Student: The target is a protein with a DUF7344 domain, a domain of unknown function, and the binder is a minibinder of three helices. These are the starting sequences.
Target: MSRRGVGRHTAFEETEEKMTTTPDSGPDCAEFVLAVLEWLDERDEPTDTVDQAFEVLASERRRLFLEVMQVYGESLTLPDAAEEVAVRETGASVQELSAQCVANVYISLYHDHLPRLVRAGLVEYDQERDLVSPVGLT
Starting binder: QRLSPKERAQVYLRRYLAMRAKYRENGDSSEEYRRLARLWYDLFQRVLRRNPEVFTEEEIAEYRRRAAQ

Predicted structure:
């Protein structure tokens, strides 16, 4: 039967989809969230500050970019920062990185992540020189 | 990653050429690839300028010829 041959479109499949839609919040996520909530309970941080920090940290690429800024503690060109992020994302050496890989990181940093980090006051960006600098991260 | 000046020049030149190829493939309106090509080329030239003792005249001529292709 073509319906059974496809096997992915039956009412049986619909029932199983409902049962399988929750694993993204598994025990590891819940345990981590509870640890973070406990840590926050010991602080008196404004809600807006907490929300902003979590929005910043909700991207692996943004976390790696901030790490790069912390390690260097000084200005980098955005292409050099993209290279450092790509190394951390892939585990590859600089010579093994493809130009497309570094370009994809650069483009996402330029259009998505950097504007968010500048708005959060964590980095400064000199577009004319293509230089990014950490603010208070060292 | 700490690369020698020669290794760094070769990496930057390679990236310049790759981005230039992408720019040509996507038409002349691809600002991101054009910007990256310009930046990689500027970084490549800076390595040559800051390390004159490292590069022979023949090596510089070869790099410039490769960049002009």
């Amino acid at each position: 039967m073509s319906r059974r041959g496809v096997g992915r479109h039956t009412a049986f499949e619909e029932t199983e989809e409902k049962m399988t839609t929750t694993p993204d919040s598994g025990p590891d996520c819940a345990e981590f969230v509870l640890a973070v909530l406990e840590w926050l309970d010991e602080r008196d941080e404004p809600t807006d500050t907490v929300d902003q920090a979590f929005e910043v940290l909700a991207s692996e690429r943004r976390r790696l970019f901030l790490e790069v800024m912390q390690v260097y503690g000084e200005s980098l060109t955005l292409p050099d920062a993209a290279e450092e992020v790509a190394v951390r994302e892939t585990g590859a050496s600089v010579q093994e990185l493809s130009a497309q890989c570094v370009a994809n990181v650069y483009i996402s940093l330029y259009h998505d992540h950097l504007p968010r980090l500048v708005r959060a006051g964590l980095v400064e960006y000199d577009q004319e020189r293509d230089l990014v600098s950490p603010v208070g991260l060292t | 990653q700490r690369l020698s000046p020669k290794e760094r020049a070769q990496v930057y030149l390679r990236r310049y050429l790759a981005m230039r190829a992408k720019y040509r493939e996507n038409g002349d309106s691809s600002e991101e690839y054009r910007r990256l090509a310009r930046l990689w080329y500027d970084l490549f030239q800076r390595v040559l300028r800051r390390n004159p003792e490292v590069f022979t005249e023949e090596e510089i001529a070869e790099y410039r010829r490769r960049a002009a292709q």
What does the target's site look like?

Tutor: It is mostly helical, and it has two characters. One is greasy: P79, V94, A99, V102, A103, Y106 and I107 give small or flat nonpolar surfaces. The other is charged: E74, D80, E83, E84 and D130 are acidic, with R129 a basic exception at the edge. The binder lays helices 1 and 2 across it. In the starting model, R8 and R15 on helix 1 pair with the target's E83, while L36, L39, W40 and L43 on helix 2 cover the greasy part. Everything here, the structures and the binding effects alike, is inferred by computation and not observed in an experiment.

Student: Start with helix 1. What does V11Y do?

Tutor: Predicted binding is reduced. V11 only grazes the target's E83, V94 and Q95, and the predictions give no trustworthy placement for Y11, so there are no new contacts to read. A likely reason is size: tyrosine is much bulkier than valine. The parent sequence keeps V11.

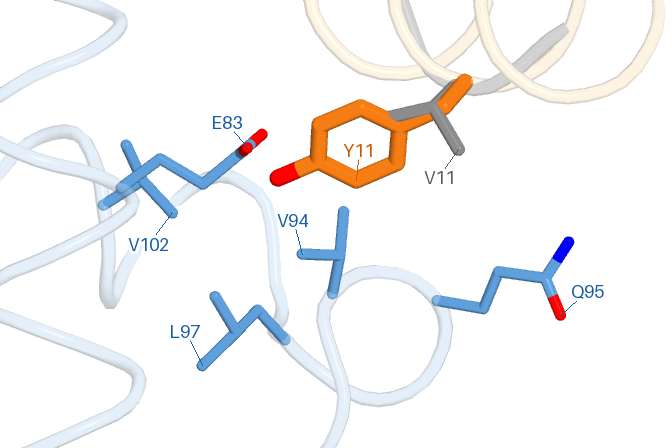
V11Y beside the target's E83, V94, Q95, L97 and V102, with the old side chain in gray, the new one in orange and the target in blue. The close-ups each come from a single predicted structure, whose polar contacts are dashed; the discussion ignores those that don't recur across predictions.

Student: And M19N, further along the same helix?

Tutor: This one underperforms the parent sequence in silico. M19 rests against the target's A99 and A103, a nonpolar patch. N19 has no reliable modelled position, but asparagine is polar and shorter, so it probably suits that patch less well. M19 stays.

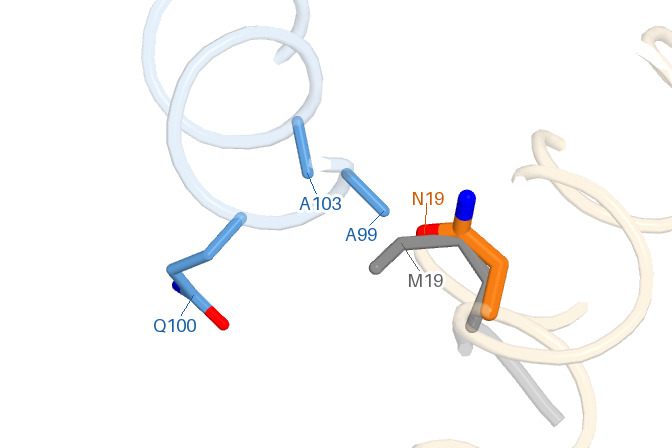
M19N beside the target's A99, Q100 and A103.

Student: Its neighbor A18 is small. What about A18K?

Tutor: Predicted affinity falls. A18 makes only slight contact with the target's A99, and K18 cannot be placed dependably. The change puts a long, charged side chain where a tiny nonpolar one was, which may be hard to accommodate beside A99. A18 is kept.

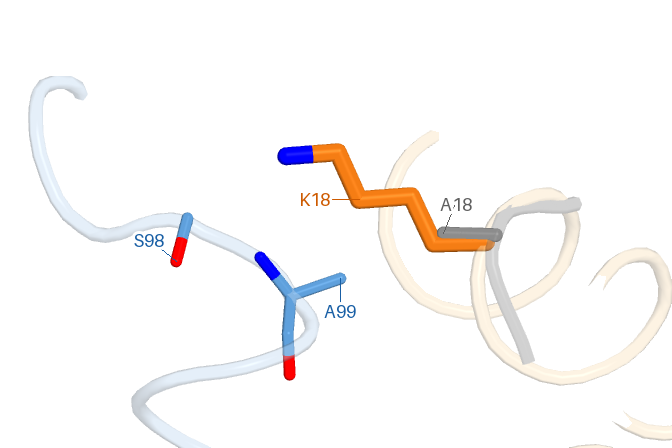
A18K beside the target's S98 and A99.

Student: Back to position 11, this time with V11L.

Tutor: Predicted binding is greatly improved, and L11 enters the parent sequence. Yet L11 itself still only brushes E83 and V94. The visible differences lie elsewhere, because the whole pose shifts. R2 now pairs with the target's E74, R8 with D80, and R15 also rests on V102. In exchange, L3 leaves V94, R14 loses a hydrogen bond to the backbone of L97, and E32 leaves I107. The new charge pairs may account for the gain, but L11's own contacts don't explain it.

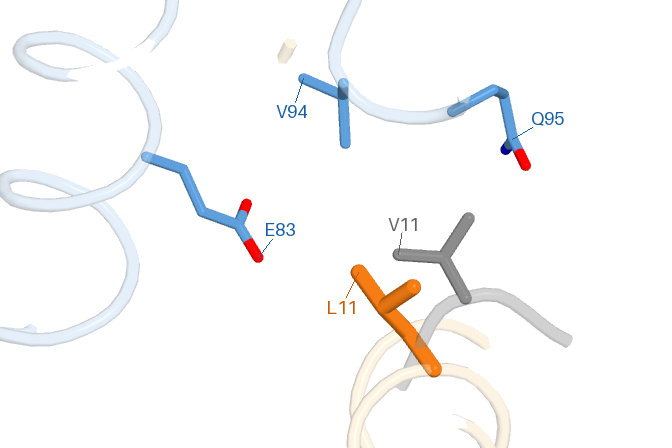
V11L beside the target's E83, V94 and Q95.

Student: R2 sits in the loop before helix 1. What happens with R2S?

Tutor: Predicted affinity falls sharply. R2 forms a salt bridge with the target's E74, whereas S2 has no lasting contact with the target. Serine carries no charge, so it can't replace that pairing. L39, on helix 2, also loses its contact with I107. The parent sequence keeps R2.

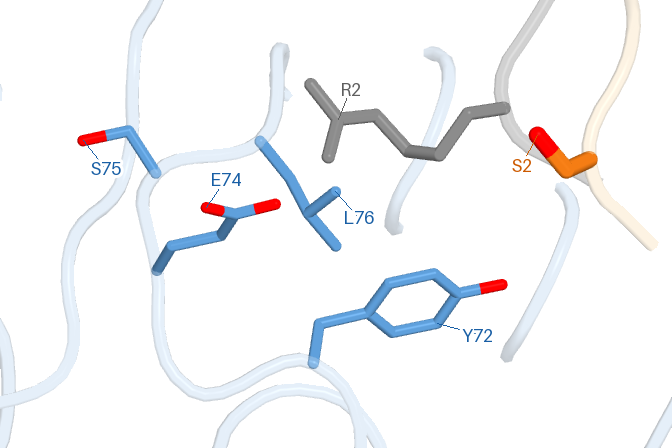
R2S beside the target's Y72, E74, S75 and L76.

Student: Now helix 2. How does W40M fare?

Tutor: It does far worse than the parent sequence in the predictions. W40 lies against the target's A99, V102 and A103, and its side chain hydrogen-bonds to the backbone of A99. M40 has no dependable placement. Methionine is nonpolar too, but it lacks the ring system and the N–H that tryptophan offers, which probably matters here. W40 stays.

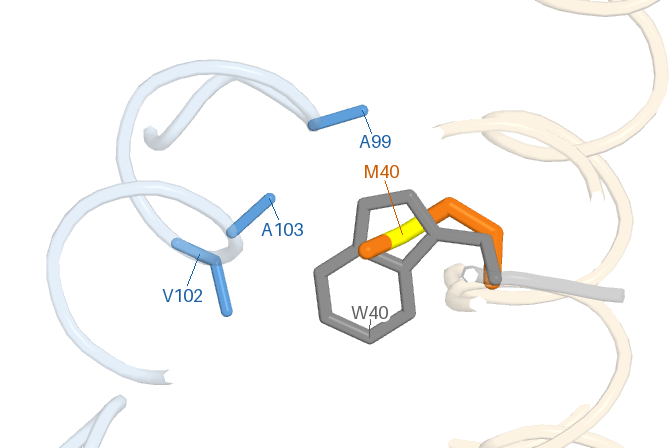
W40M beside the target's A99, V102 and A103.

Student: R46M swaps a charge for a flexible nonpolar chain. Does that work?

Tutor: No, predicted binding is reduced. R46 forms a salt bridge with the target's D130. M46 still touches D130 but can't pair with its charge, the likeliest reason for the drop. Nearby, the binder's R50 loses its hydrogen bond to the backbone of R129 and is left close to that residue's like charge. R46 is retained.

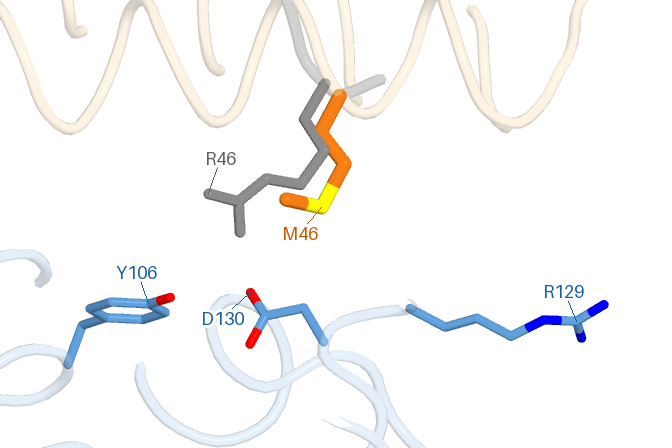
R46M beside the target's Y106, R129 and D130.

Student: What about the very first residue, Q1H?

Tutor: Predicted binding is essentially unchanged. Q1 lightly touches the target's Y72, E84 and V94, and H1 has no stable contact at all. Such weak contacts seem to contribute little. The parent sequence keeps Q1.

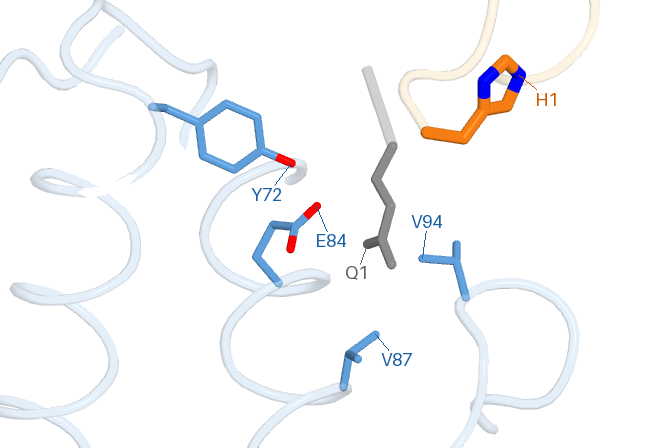
Q1H beside the target's Y72, E84, V87 and V94.

Student: Then R50H, near the end of helix 2?

Tutor: Predicted affinity stays about level. R50 lies along the target's R129 and hydrogen-bonds to its backbone, while H50 merely skims E128 and R129. Losing those contacts costs little in the predictions, perhaps because R50 sits beside another positive charge. R50 stays for now.

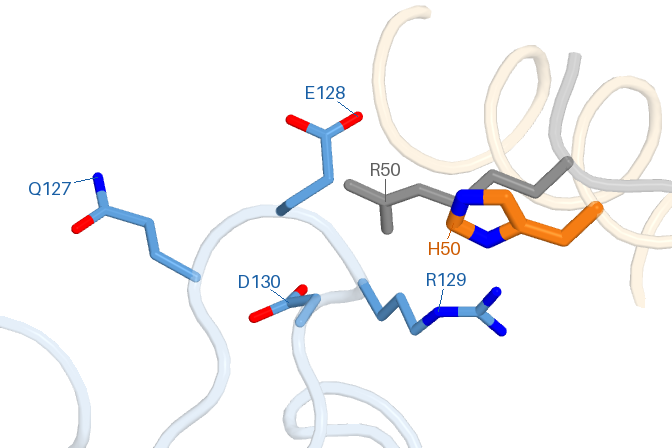
R50H beside the target's Q127, E128, R129 and D130.

Student: Leucine is now at position 11. How about L11F?

Tutor: Predicted binding is strongly reduced. L11 has only light contact with E83 and V94, and F11, like Y11 earlier, gets no reliable placement. Phenylalanine is nonpolar, so polarity can't be the common problem. The bulk of an aromatic ring fits both results better. L11 remains.

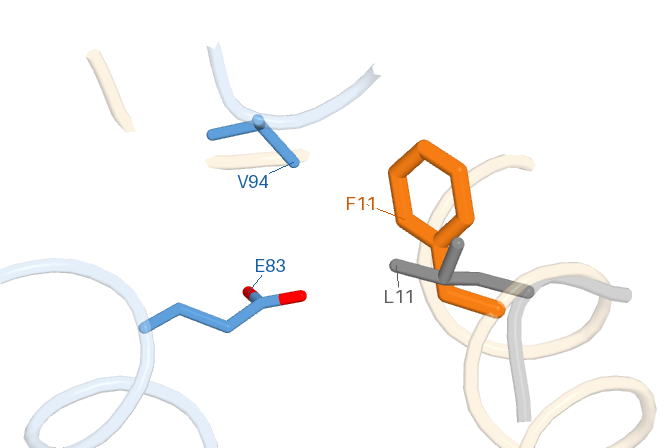
L11F beside the target's E83 and V94.

Student: And R50A, which removes nearly the whole side chain?

Tutor: No real change in predicted binding. A50 loses both the packing on R129 and the hydrogen bond to its backbone, and makes no steady contact instead. With R50H, this suggests that R50's contacts are dispensable on their own. The parent sequence still carries R50.

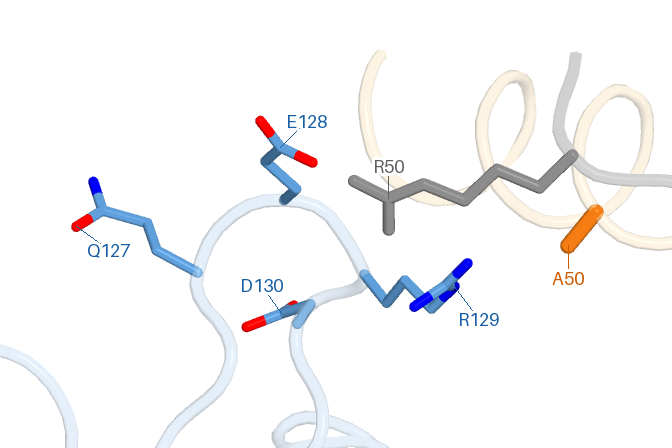
R50A beside the target's Q127, E128, R129 and D130.

Student: R15 is in the middle of helix 1. What does R15I do?

Tutor: It underperforms badly in silico. R15 pairs with the target's E83 and also lies against E83, A99 and V102. I15 can't be positioned with any assurance. Isoleucine could offer nonpolar contact but no positive charge for E83, and that is the probable cost. R15 is kept.

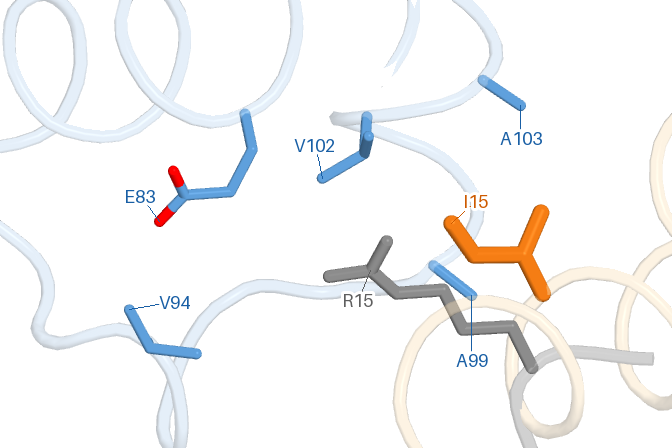
R15I beside the target's E83, V94, A99, V102 and A103.

Student: On helix 2, L43F exchanges one nonpolar side chain for a larger one.

Tutor: Predicted affinity rises, and F43 joins the parent sequence. Both L43 and F43 pack on the target's P79 and Y106, so the partners are the same. The flat aromatic ring probably covers them more fully. R15 loses its contact with V102, evidently a tolerable loss.

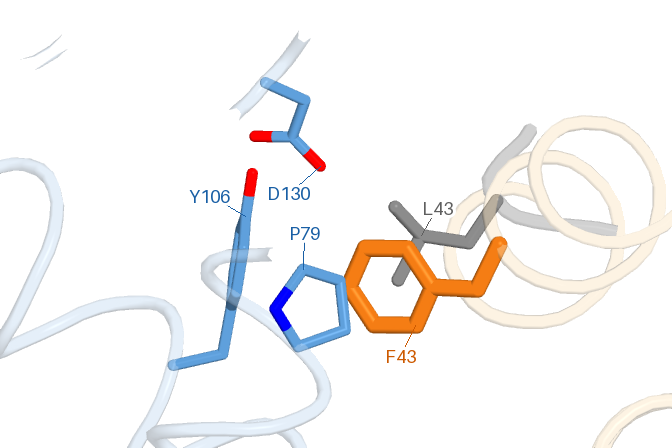
L43F beside the target's P79, Y106 and D130.

Student: W40F would at least keep an aromatic ring. Is that enough?

Tutor: It isn't: predicted binding drops by a large margin. F40 still packs on A99 and V102, but it loses A103 and the hydrogen bond to the backbone of A99, and the pose shifts. Phenylalanine is smaller and has no N–H, which fits those losses. W40 stays.

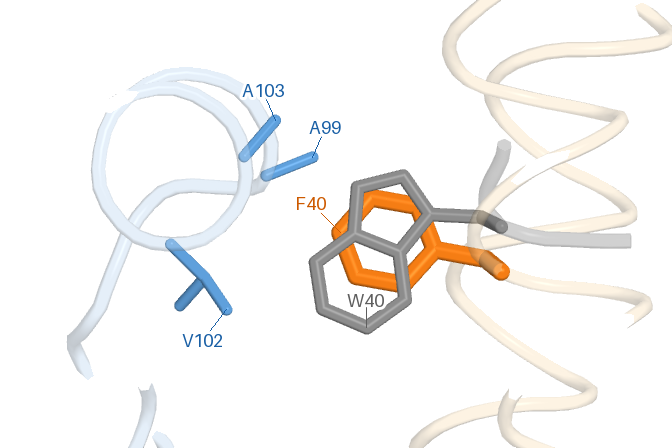
W40F beside the target's A99, V102 and A103.

Student: Next, four mutations at once: S30N+L36I+L39M+R66L.

Tutor: The combined variant outperforms the parent sequence in silico, and all four are carried forward. On helix 2, I36 keeps its packing on the target's Q100 and adds A103, while M39 keeps A103 and Y106 and adds I107. E32 gains a hydrogen bond to Q100, and R50 packs on R129. Positions 30 and 66 have no steady contact with the target before or after. The extra nonpolar contact may help, but the mutations were never separated, so none can be credited alone.

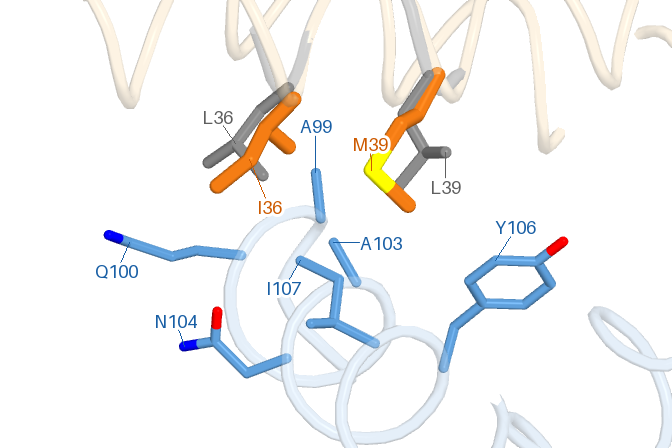
L36I and L39M beside the target's A99, Q100, A103, N104, Y106 and I107.

Student: F43Y adds just a hydroxyl group. What does it change?

Tutor: Predicted affinity falls sharply, although the local contacts look richer. Y43 keeps P79 and Y106, adds packing on D130, and hydrogen-bonds to both Y106 and D130. Elsewhere, R15 loses its hydrogen bond to the backbone of V94, M39 leaves I107, and R50 leaves R129, though R15 gains packing on E83. The contacts at position 43 don't explain the result; the losses elsewhere may be part of it. F43 is retained.

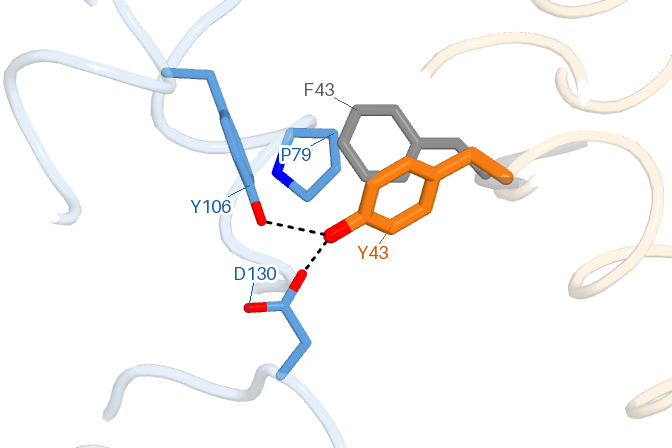
F43Y beside the target's P79, Y106 and D130.

Student: K6R keeps the positive charge. Any effect?

Tutor: Predicted binding is about the same. Neither K6 nor R6, on helix 1, has a steady contact with the target, and the charge is conserved, so little change is unsurprising. K6 stays.

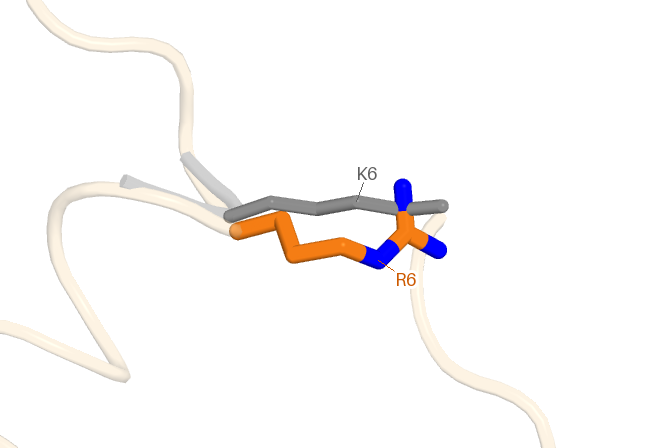
K6R on helix 1 of the binder, with no target residue close enough to be drawn.

Student: Since the parent sequence has changed, what does W40F do now?

Tutor: Predicted binding is again reduced, plainly though not as heavily as before. As earlier, F40 keeps A99 and V102 but loses A103 and the hydrogen bond to the backbone of A99. R8 trades its salt bridge with E83 for one with E84, and gains contacts with Y72 and D80. Those don't make up for the losses, which include E32's bond to Q100 and R50's packing on R129. W40 holds its place.

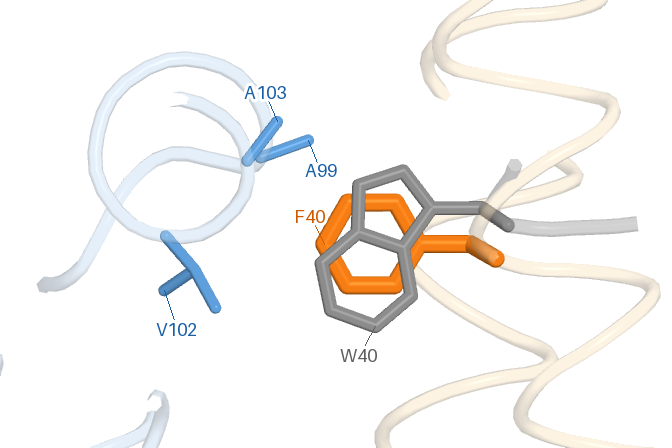
W40F beside the target's A99, V102 and A103 in the later parent sequence.

Student: And the combination R2Q+I36A+W40F+R50Q?

Tutor: It falls far below the parent sequence in the predictions. None of the four new side chains has a dependable placement. The variant gives up R2's charge pairing with E74, trims I36's packing on Q100 and A103, and removes W40's bond to A99 and R50's to R129. Loss of charge and nonpolar surface together is a reasonable explanation, but the shares can't be separated. The parent sequence stands.

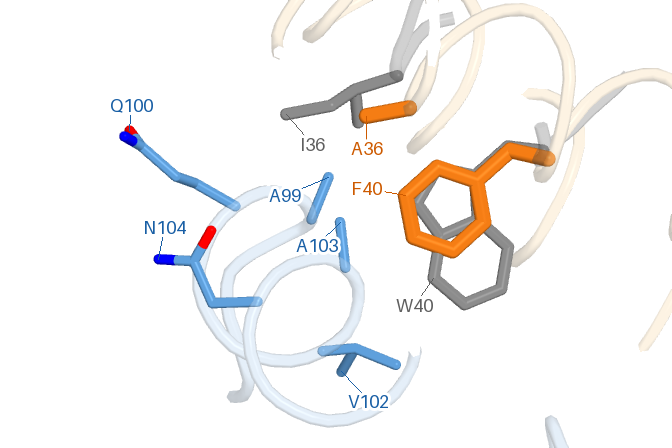
W40F and I36A beside the target's A99, Q100, V102, A103 and N104.

Student: So which sequence comes out best overall?

Tutor: The one carrying V11L, S30N, L36I, L39M, L43F and R66L. Its predicted binding is far better than the starting design's.
Final binder: QRLSPKERAQLYLRRYLAMRAKYRENGDSNEEYRRIARMWYDFFQRVLRRNPEVFTEEEIAEYRRLAAQ

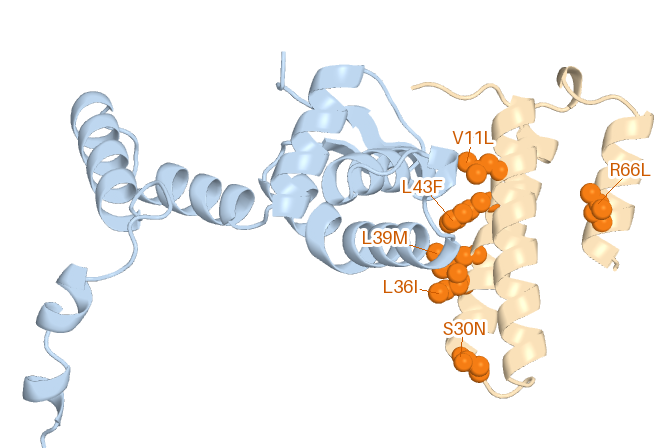
The whole final complex, with the target in pale blue, the binder in pale orange, and side chains that differ from the start as orange spheres.

Student: What does this target want from a binder, then?

Tutor: The predictions favor positive charge facing its acidic residues. R2 meets E74, R15 meets E83 and R46 meets D130; every tested replacement that removes one of these charges lowers predicted binding, though R2Q was tried only in a combination. R8 also pairs with D80 and E83, but it was never varied.

They also favor a broad nonpolar face on helix 2. Position 40 wants tryptophan, which both covers A99, V102 and A103 and bonds to the backbone of A99; methionine and phenylalanine both fall short. Position 43 wants phenylalanine against P79 and Y106, above leucine and well above tyrosine. I36 and M39 fit the patch around A103, Y106 and I107, but their benefit is known only as part of a group.

On helix 1, position 11 favors leucine over valine, and aromatic rings there are best avoided. Near A99, the starting design did better with small A18 and nonpolar M19 than with lysine or asparagine. Positions 1, 6 and 50 look forgiving to the single mutations tried, so they are freer places to vary. A final caution comes from F43Y: extra hydrogen bonds in a model don't guarantee stronger predicted binding.